Interviewer: What surface of the target does the binder cover?

Designer: A helical face of the carrier domain of GrgA, a reducing polyketide synthase from a Penicillium species. It mixes hydrophobic side chains with charged ones. Every structure and binding effect we discuss is inferred by computation, not measured.

Interviewer: The target sequence is: AECLVILESCFALSLGNLLEIDPEQLDHNMPVANLGIDSLVAIRIREWFLREMGVDMPVLKIMSDTYSMSRMCDDALVEWRRLNKS

The binder, a nanobody, starts as: QVQLVESGGGLVQAGGSLRLSCAASGSTSGINAMGWYRQAPGKQRDFLAVIMAGGATAYADSVKGRFTISRDNAKNTAYLQMNSLKVEDTAVYYCAAYNFAEPPPKYWGQGTQVTVSS

Predicted structure:
């Protein structure tokens, strides 16, 4: 709930800066690929999740035309929790 | 257990600046993010800013361009630089810490008073 909102807000601001788009204009439920990203941008998104979450999001999945910002953030939280199970 | 200690609050004239600090101690390895909130008398606690472990940030619209959150991971400390302060910024400012594996943040500081005079 709140963790997802925080993660989405941080990701949206970072993605907006990367793409030079107003973060408030980003629809979190639309596929990121709909923004016209290329493989170089997808690598930068993968690096973001590695840096901020320690989670590896595959470039091919990031470029999928069905994979939204909200879904990416939710999947990252799930994977983070899996990796940090003690 | 995580303990959060805020400092840097005080009295400042409108248009002035203050820098708040929040030092985290204890079992900090699970903390993914640190944030700042504020609460004016008779009002709900409002979100201001958050910073993730790798430096990604988000801000409430009310403080964008005036407030900047930062962190020093070596010191487990987050900072809130507050510029162009207004009387409306008068509040108790709270630090929070988040563990993304757990429910909403359970770790809060005791608060530091910021009073902005005209």
């Amino acid at each position: 709930a709140e963790c997802l909102v925080i993660l989405e807000s941080c990701f949206a601001l970072s993605l907006g800066n990367l793409l030079e788009i107003d973060p408030e204009q980003l629809d979190h439920n639309m596929p990121v690929a709909n923004l016209g990203i290329d493989s170089l941008v997808a690598i930068r998104i993968r690096e973001w999740f590695l840096r901020e979450m320690g989670v590896d999001m595959p470039v091919l999945k990031i470029m999928s035309d069905t994979y939204s910002m909200s879904r990416m953030c939710d999947d990252a939280l799930v994977e983070w929790r899996r990796l940090n199970k003690s | 257990q995580v303990q959060l200690v805020e400092s840097g609050g005080g009295l400042v004239q409108a248009g002035g600046s203050l820098r708040l600090s929040c030092a985290a101690s204890g079992s900090t390895s699970g903390i993914n993010a640190m944030g700042w909130y504020r609460q004016a008398p008779g009002k709900q606690r409002d979100f201001l800013a958050v910073i993730m472990a790798g430096g990604a940030t988000a801000y409430a619209d009310s403080v964008k361009g005036r407030f900047t959150i930062s962190r020093d991971n070596a010191k487990n400390t987050a900072y809130l630089q507050m510029n162009s302060l207004k009387v409306e910024d008068t509040a108790v400012y709270y630090c929070a810490a988040y563990n993304f594996a757990e429910p909403p943040p359970k770790y809060w500081g005791q608060g530091t008073q910021v009073t902005v005079s005209s």

Residues are numbered straight along each chain, without an antibody scheme. How do the two meet?

Designer: The binder's CDR2 lies against target Cys10, Trp48 and Glu52, while CDR3 reaches target Cys3, Ile6, Leu77, Trp80 and Arg81. Framework residues Tyr37 and Lys64 pair with target Glu2 and Glu24. This design is our first baseline.

Interviewer: The first step is G54N, in CDR2. The binder's Gly54 makes a backbone hydrogen bond to target Glu52. What happens?

Designer: Predicted affinity falls sharply, and the variant has no reliable placement on the target. The turn probably needs glycine's compactness or backbone freedom. Gly54 stays.

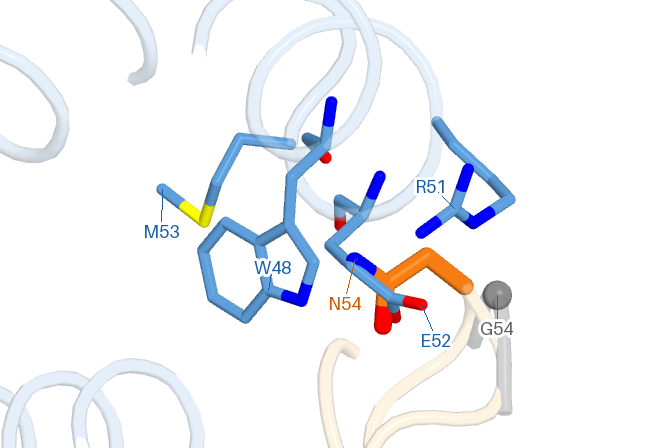
G54N is laid onto the earlier design's pose near target Trp48, Arg51 and Glu52, with the old side chain gray, the new one orange and target residues blue. In every panel, a dashed line is a polar contact in that particular model; the text counts only contacts that most of the models share.

Interviewer: Next is G30D+N99Q+F100G. The binder's Gly30 and Asn99 graze target Trp80, and Asn99 also grazes Cys3. Phe100 rests against target Cys3, Met53 and Leu77, and its backbone bonds to Arg81.

Designer: Computed binding goes down, so the baseline stands. Gln99 now leans on target Trp80, but Gly100 makes only faint contacts, and the bond from binder Tyr37 to target Glu2 disappears. Removing a ring from a hydrophobic patch is a plausible cause, though the mutations aren't separated.

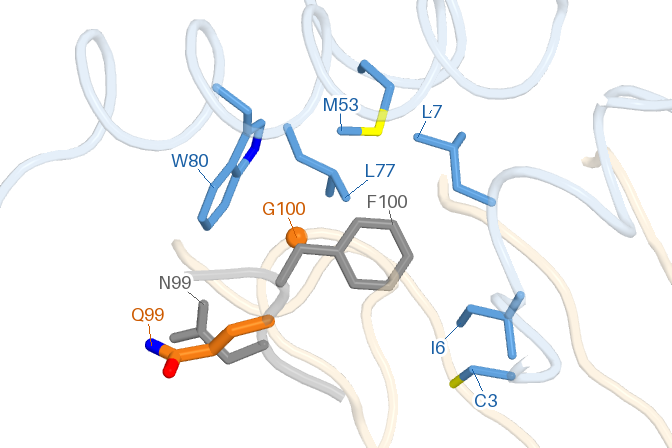
F100G and N99Q are shown with target Cys3, Met53, Leu77 and Trp80.

Interviewer: What about A56S? In CDR2, Ala56 sits against target Trp48 and Glu52, with a backbone bond to the latter.

Designer: Predicted affinity is essentially unchanged. Serine keeps those contacts and adds hydrogen bonds to target Ser14, Trp48 and Glu52. The bonds may only repay the cost of taking its hydroxyl out of water. The baseline keeps alanine.

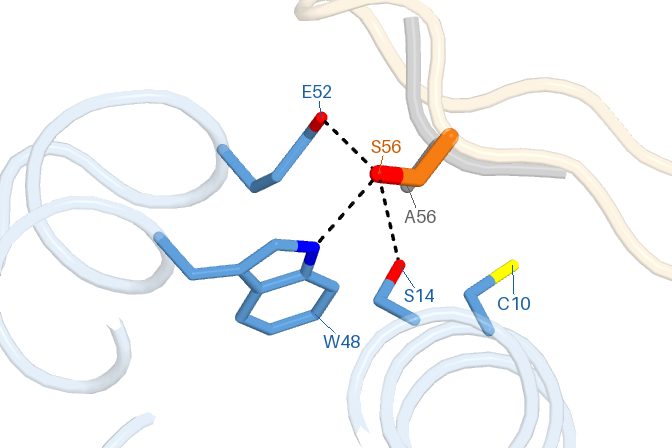
A56S is shown among target Cys10, Ser14, Trp48 and Glu52.

Interviewer: Now M52F+A56V+A58Y, all around CDR2. The binder's Met52 nestles among target Leu7, Cys10, Trp48, Glu52 and Met53. Ala56 meets target Trp48 and Glu52, and Ala58 meets Ser9 and Cys10.

Designer: This is expected to be a much weaker binder, with no dependable pose, and it is dropped. Each replacement is bulkier or less flexible, so crowding seems likely, but I can't single one out.

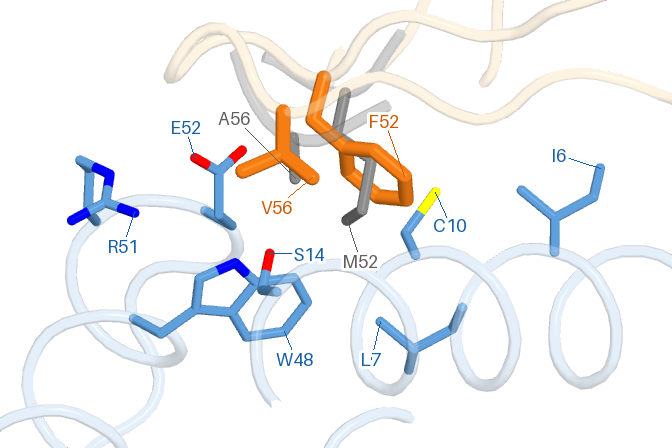
M52F and A56V appear beside target Leu7, Cys10, Trp48 and Glu52.

Interviewer: And N32D+A56V+F100V? Asn32, in CDR1, lies against target Trp80. Ala56 again meets target Trp48 and Glu52, and Phe100 covers Cys3, Met53 and Leu77.

Designer: The combination is predicted to impair binding severely, and it isn't kept. The complex is too uncertain to read contacts from. A charge beside the tryptophan, branching at 56 or the lost ring at 100 could each contribute.

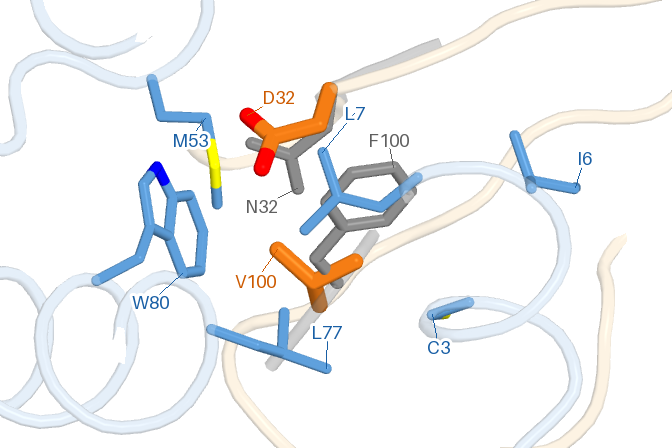
F100V and N32D are drawn with target Cys3, Met53, Leu77 and Trp80.

Interviewer: Take M52K alone, replacing the binder methionine that lies among target Leu7, Cys10, Trp48, Glu52 and Met53.

Designer: Computed binding goes down steeply, and no convincing pose emerges. Lysine is similarly long and flexible, but it would probably bury a charge in a mostly hydrophobic pocket, even with target Glu52 nearby. The methionine remains.

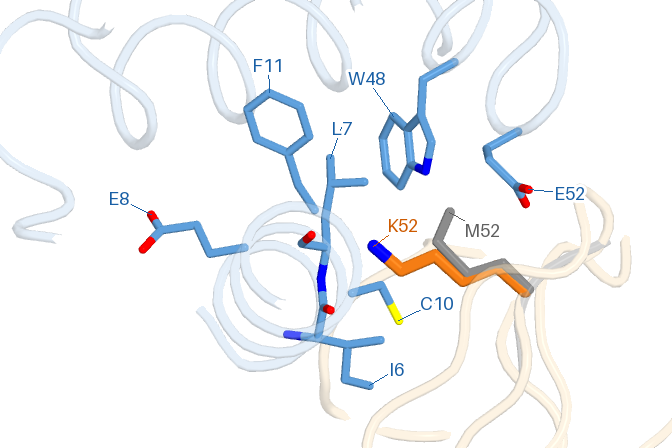
M52K is laid onto the earlier design's pose, near target Leu7, Cys10, Phe11, Trp48 and Glu52.

Interviewer: The next step is A53I+A56S+A101G. The binder's Ala53 just brushes target Glu52, Ala56 contacts Trp48 and Glu52, and Ala101, in CDR3, rests on Trp80.

Designer: Predicted affinity rises, and all three mutations enter the baseline. Ser56 again bonds to target Ser14, Trp48 and Glu52, while Ile53 only skims Arg51 and Glu52. Gly101 trades the tryptophan contact for a backbone bond to target Arg81, which binder Glu102 now touches too. Since A56S alone made no clear difference, the gain probably needs at least one of the others, perhaps through CDR3 settling against the arginine.

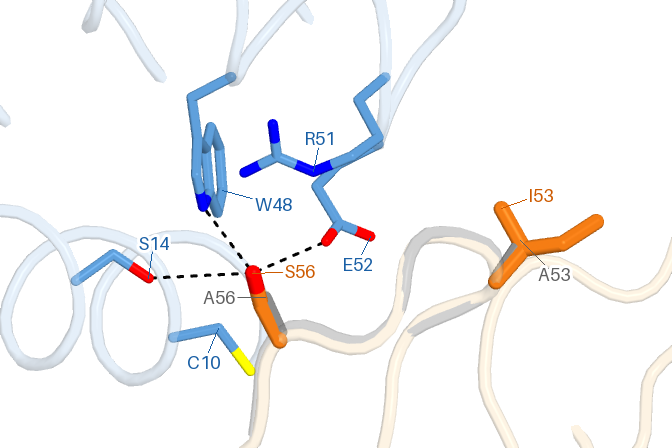
A56S and A53I are shown with target Ser14, Trp48, Arg51 and Glu52.

Interviewer: Then P105K. The binder's Pro105 is in CDR3 and has no lasting contact with the target.

Designer: That is predicted to boost binding, and Lys105 joins the baseline. The lysine has no lasting contact either, but binder Phe100 now reaches target Ile6. Releasing proline's backbone constraint may let the loop sit better, though the contacts don't establish that.

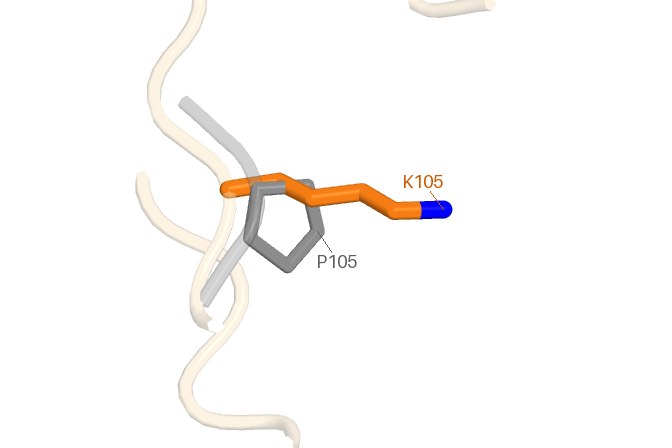
P105K is shown with no target residue close enough to be drawn.

Interviewer: How does S56R fare? The binder's Ser56 fits against target Trp48 and Glu52, hydrogen bonding to both and to Ser14.

Designer: Predicted affinity falls a long way, so serine stays. Arginine retains the packing and the backbone bond, but loses the side-chain bonds and brings its positive charge near target Arg51. Alanine managed without those bonds, so repulsion and bulk are the likelier causes.

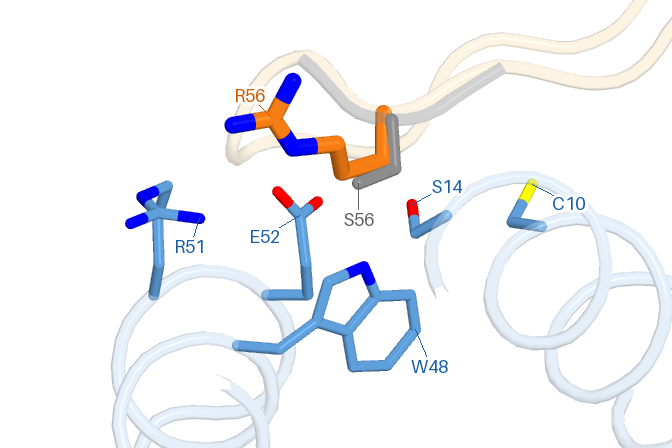
S56R is drawn beside target Ser14, Trp48, Arg51 and Glu52.

Interviewer: Consider I53Y+Y98W+K106E. The binder's Ile53 grazes target Glu52. In the baseline's CDR3, Tyr98 lies against target Glu2 and Ile6, and Lys106 forms a salt bridge with Glu2.

Designer: Expect a weaker binder from this one, which is set aside. Trp98 keeps the same partners and Tyr53 remains peripheral, but Glu106 loses the salt bridge and hardly meets target Glu2. Pointing one acid toward another is the most obvious suspect, although it isn't tested alone.

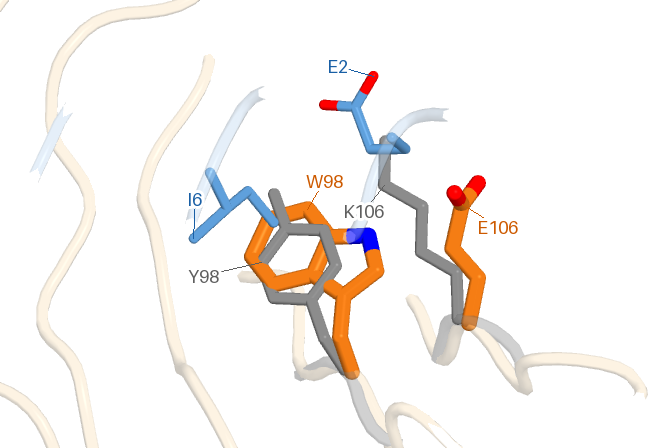
Y98W and K106E appear with target Glu2 and Ile6.

Interviewer: What of Y98F+G101D+P104R, all in CDR3? Tyr98 contacts target Glu2 and Ile6, Gly101 has its backbone bond to Arg81, and Pro104 sits against Cys3.

Designer: Together they are predicted to diminish binding greatly, and the baseline holds. Phe98 preserves the tyrosine's contacts. Asp101, however, lies on target Trp80 without the bond to Arg81, Arg104 loses steady contact, and binder Phe100 leaves target Ile6. That pattern suggests the loop has shifted out of register.

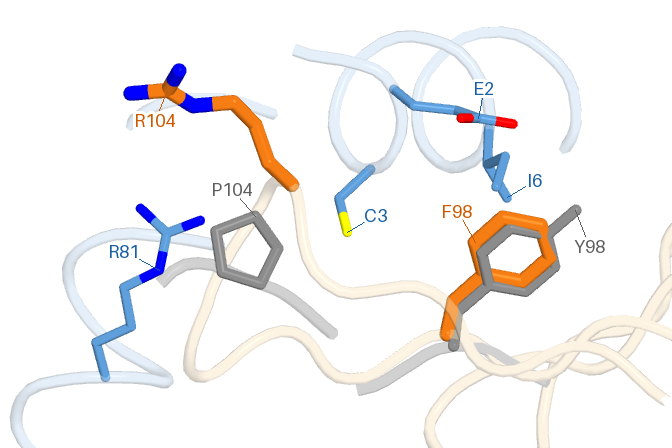
Y98F and P104R are shown with target Glu2, Cys3, Ile6 and Arg81.

Interviewer: Now G55N. Like its neighbor Gly54, this CDR2 glycine makes a backbone bond to target Glu52.

Designer: Computed binding stays about level. Asn55 keeps the bond, and binder Ile53 now sits more fully against that glutamate. Position 55 apparently has room for asparagine where 54 does not, but with no clear gain the baseline retains glycine.

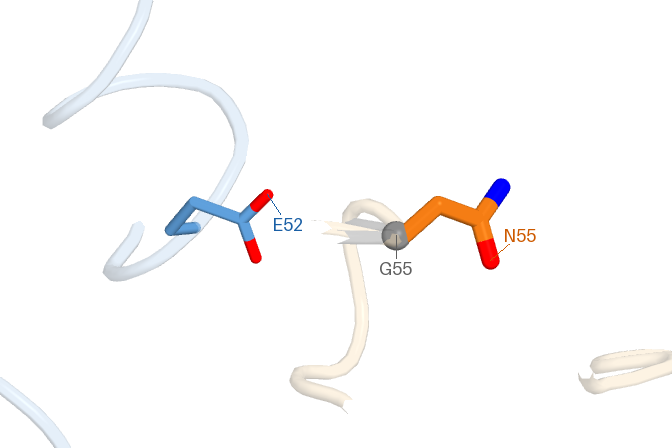
G55N is drawn next to target Glu52.

Interviewer: Next comes N32I+G54L+S56F. The binder's Asn32 touches target Trp80, Gly54 bonds to Glu52, and Ser56 bonds to Ser14, Trp48 and Glu52.

Designer: Computed binding goes down drastically, with no trustworthy arrangement of the complex, and none is kept. Larger residues at 54 and 56 have each been costly alone, so crowding in CDR2 is a reasonable guess. The effect of Ile32 can't be separated out.

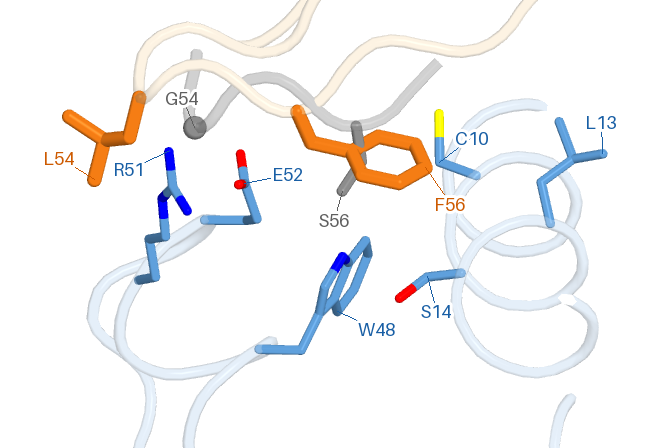
S56F and G54L appear near target Leu13, Ser14, Trp48 and Glu52.

Interviewer: And I53F+A58T+F100E? The binder's Ile53 skims target Glu52, and Ala58 contacts Ser9 and Cys10. Phe100 now spans target Cys3, Ile6, Met53, Leu77 and Trp80, with its backbone bond to Arg81.

Designer: The result is expected to be a far weaker binder, and its placement is uncertain, so the baseline is unchanged. A carboxylate should suit that hydrophobic patch poorly, though the larger residues at 53 and 58 may share the cost.

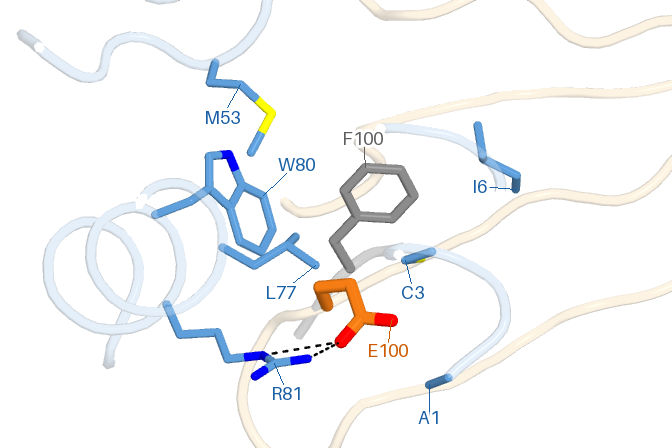
F100E is shown among target Cys3, Ile6, Met53, Leu77 and Trp80.

Interviewer: Take S56T+Y98G+G101S. The binder's Ser56 bonds to target Ser14, Trp48 and Glu52, Tyr98 covers Glu2 and Ile6, and Gly101 bonds to Arg81.

Designer: Predicted affinity falls heavily, and these are discarded. Thr56 loses the bond to target Ser14, Gly98 only brushes Leu4 and Val5, and Ser101 no longer bonds to Arg81. Binder Val50, Met52 and Ala58 also lose touch with target Ile6, Leu7 and Ser9, respectively. The grip on that helix seems to loosen, perhaps because the ring at 98 is gone.

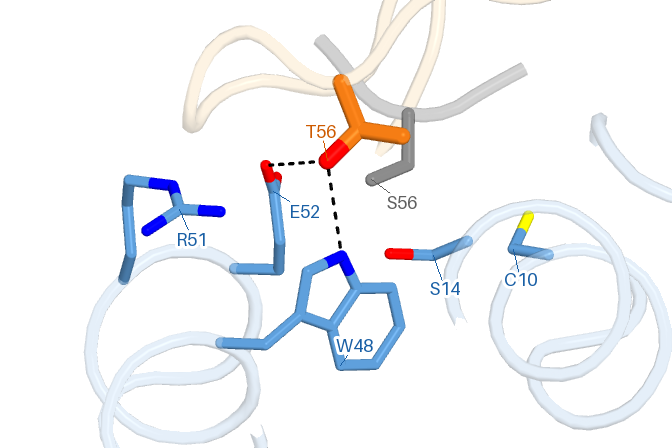
S56T is drawn with target Cys10, Ser14, Trp48 and Glu52.

Interviewer: What does Y98F do by itself? It removes the hydroxyl from the binder tyrosine lying against target Glu2 and Ile6.

Designer: Predicted affinity hardly moves, and tyrosine stays. Phenylalanine keeps the same contacts, so the hydroxyl appears dispensable. This also points to G101D, P104R or both as the source of the loss when they accompanied Y98F.

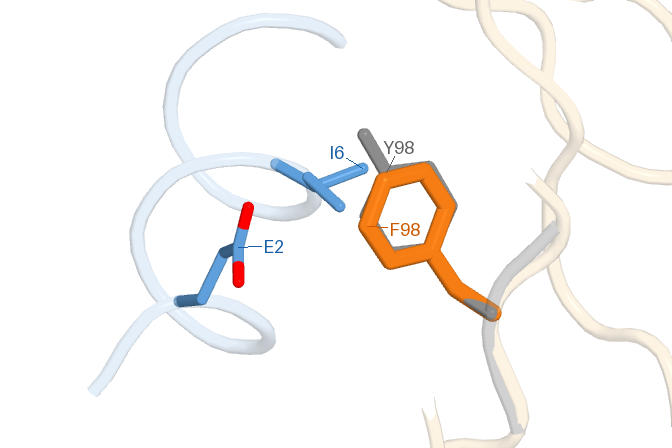
Y98F is shown beside target Glu2 and Ile6.

Interviewer: Which design comes out best overall?

Designer: The one carrying A53I+A56S+A101G+P105K. It is expected to be a much stronger binder than the start, and its modelled interface is confident. Its sequence is: QVQLVESGGGLVQAGGSLRLSCAASGSTSGINAMGWYRQAPGKQRDFLAVIMIGGSTAYADSVKGRFTISRDNAKNTAYLQMNSLKVEDTAVYYCAAYNFGEPPKKYWGQGTQVTVSS

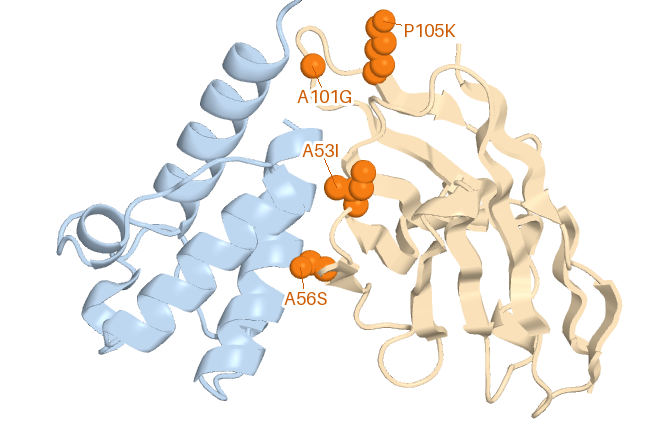
The whole final complex is shown with the target pale blue, the binder pale orange and the side chains that differ from the start as orange spheres.

Interviewer: So what does this target want from a binder?

Designer: The predictions favor two hydrophobic anchors: binder Met52 among target Leu7, Cys10 and Trp48, and binder Phe100 across target Cys3, Ile6, Met53, Leu77 and Trp80. Around target Glu52, they favor a compact CDR2 turn making backbone bonds, with glycine at 54, glycine or asparagine at 55, and serine or alanine at 56.

In CDR3, they favor tyrosine or phenylalanine at 98 against target Ile6, and lysine over proline at 105. Binder Gly101 near target Arg81, Pro104 on Cys3 and Lys106 opposite Glu2 look worth keeping, as does the small Ala58, though that evidence comes from combined mutations.

They argue against charging or shrinking the anchors, enlarging 54, putting bulk at 56, and placing like charges near target Arg51 or Glu2.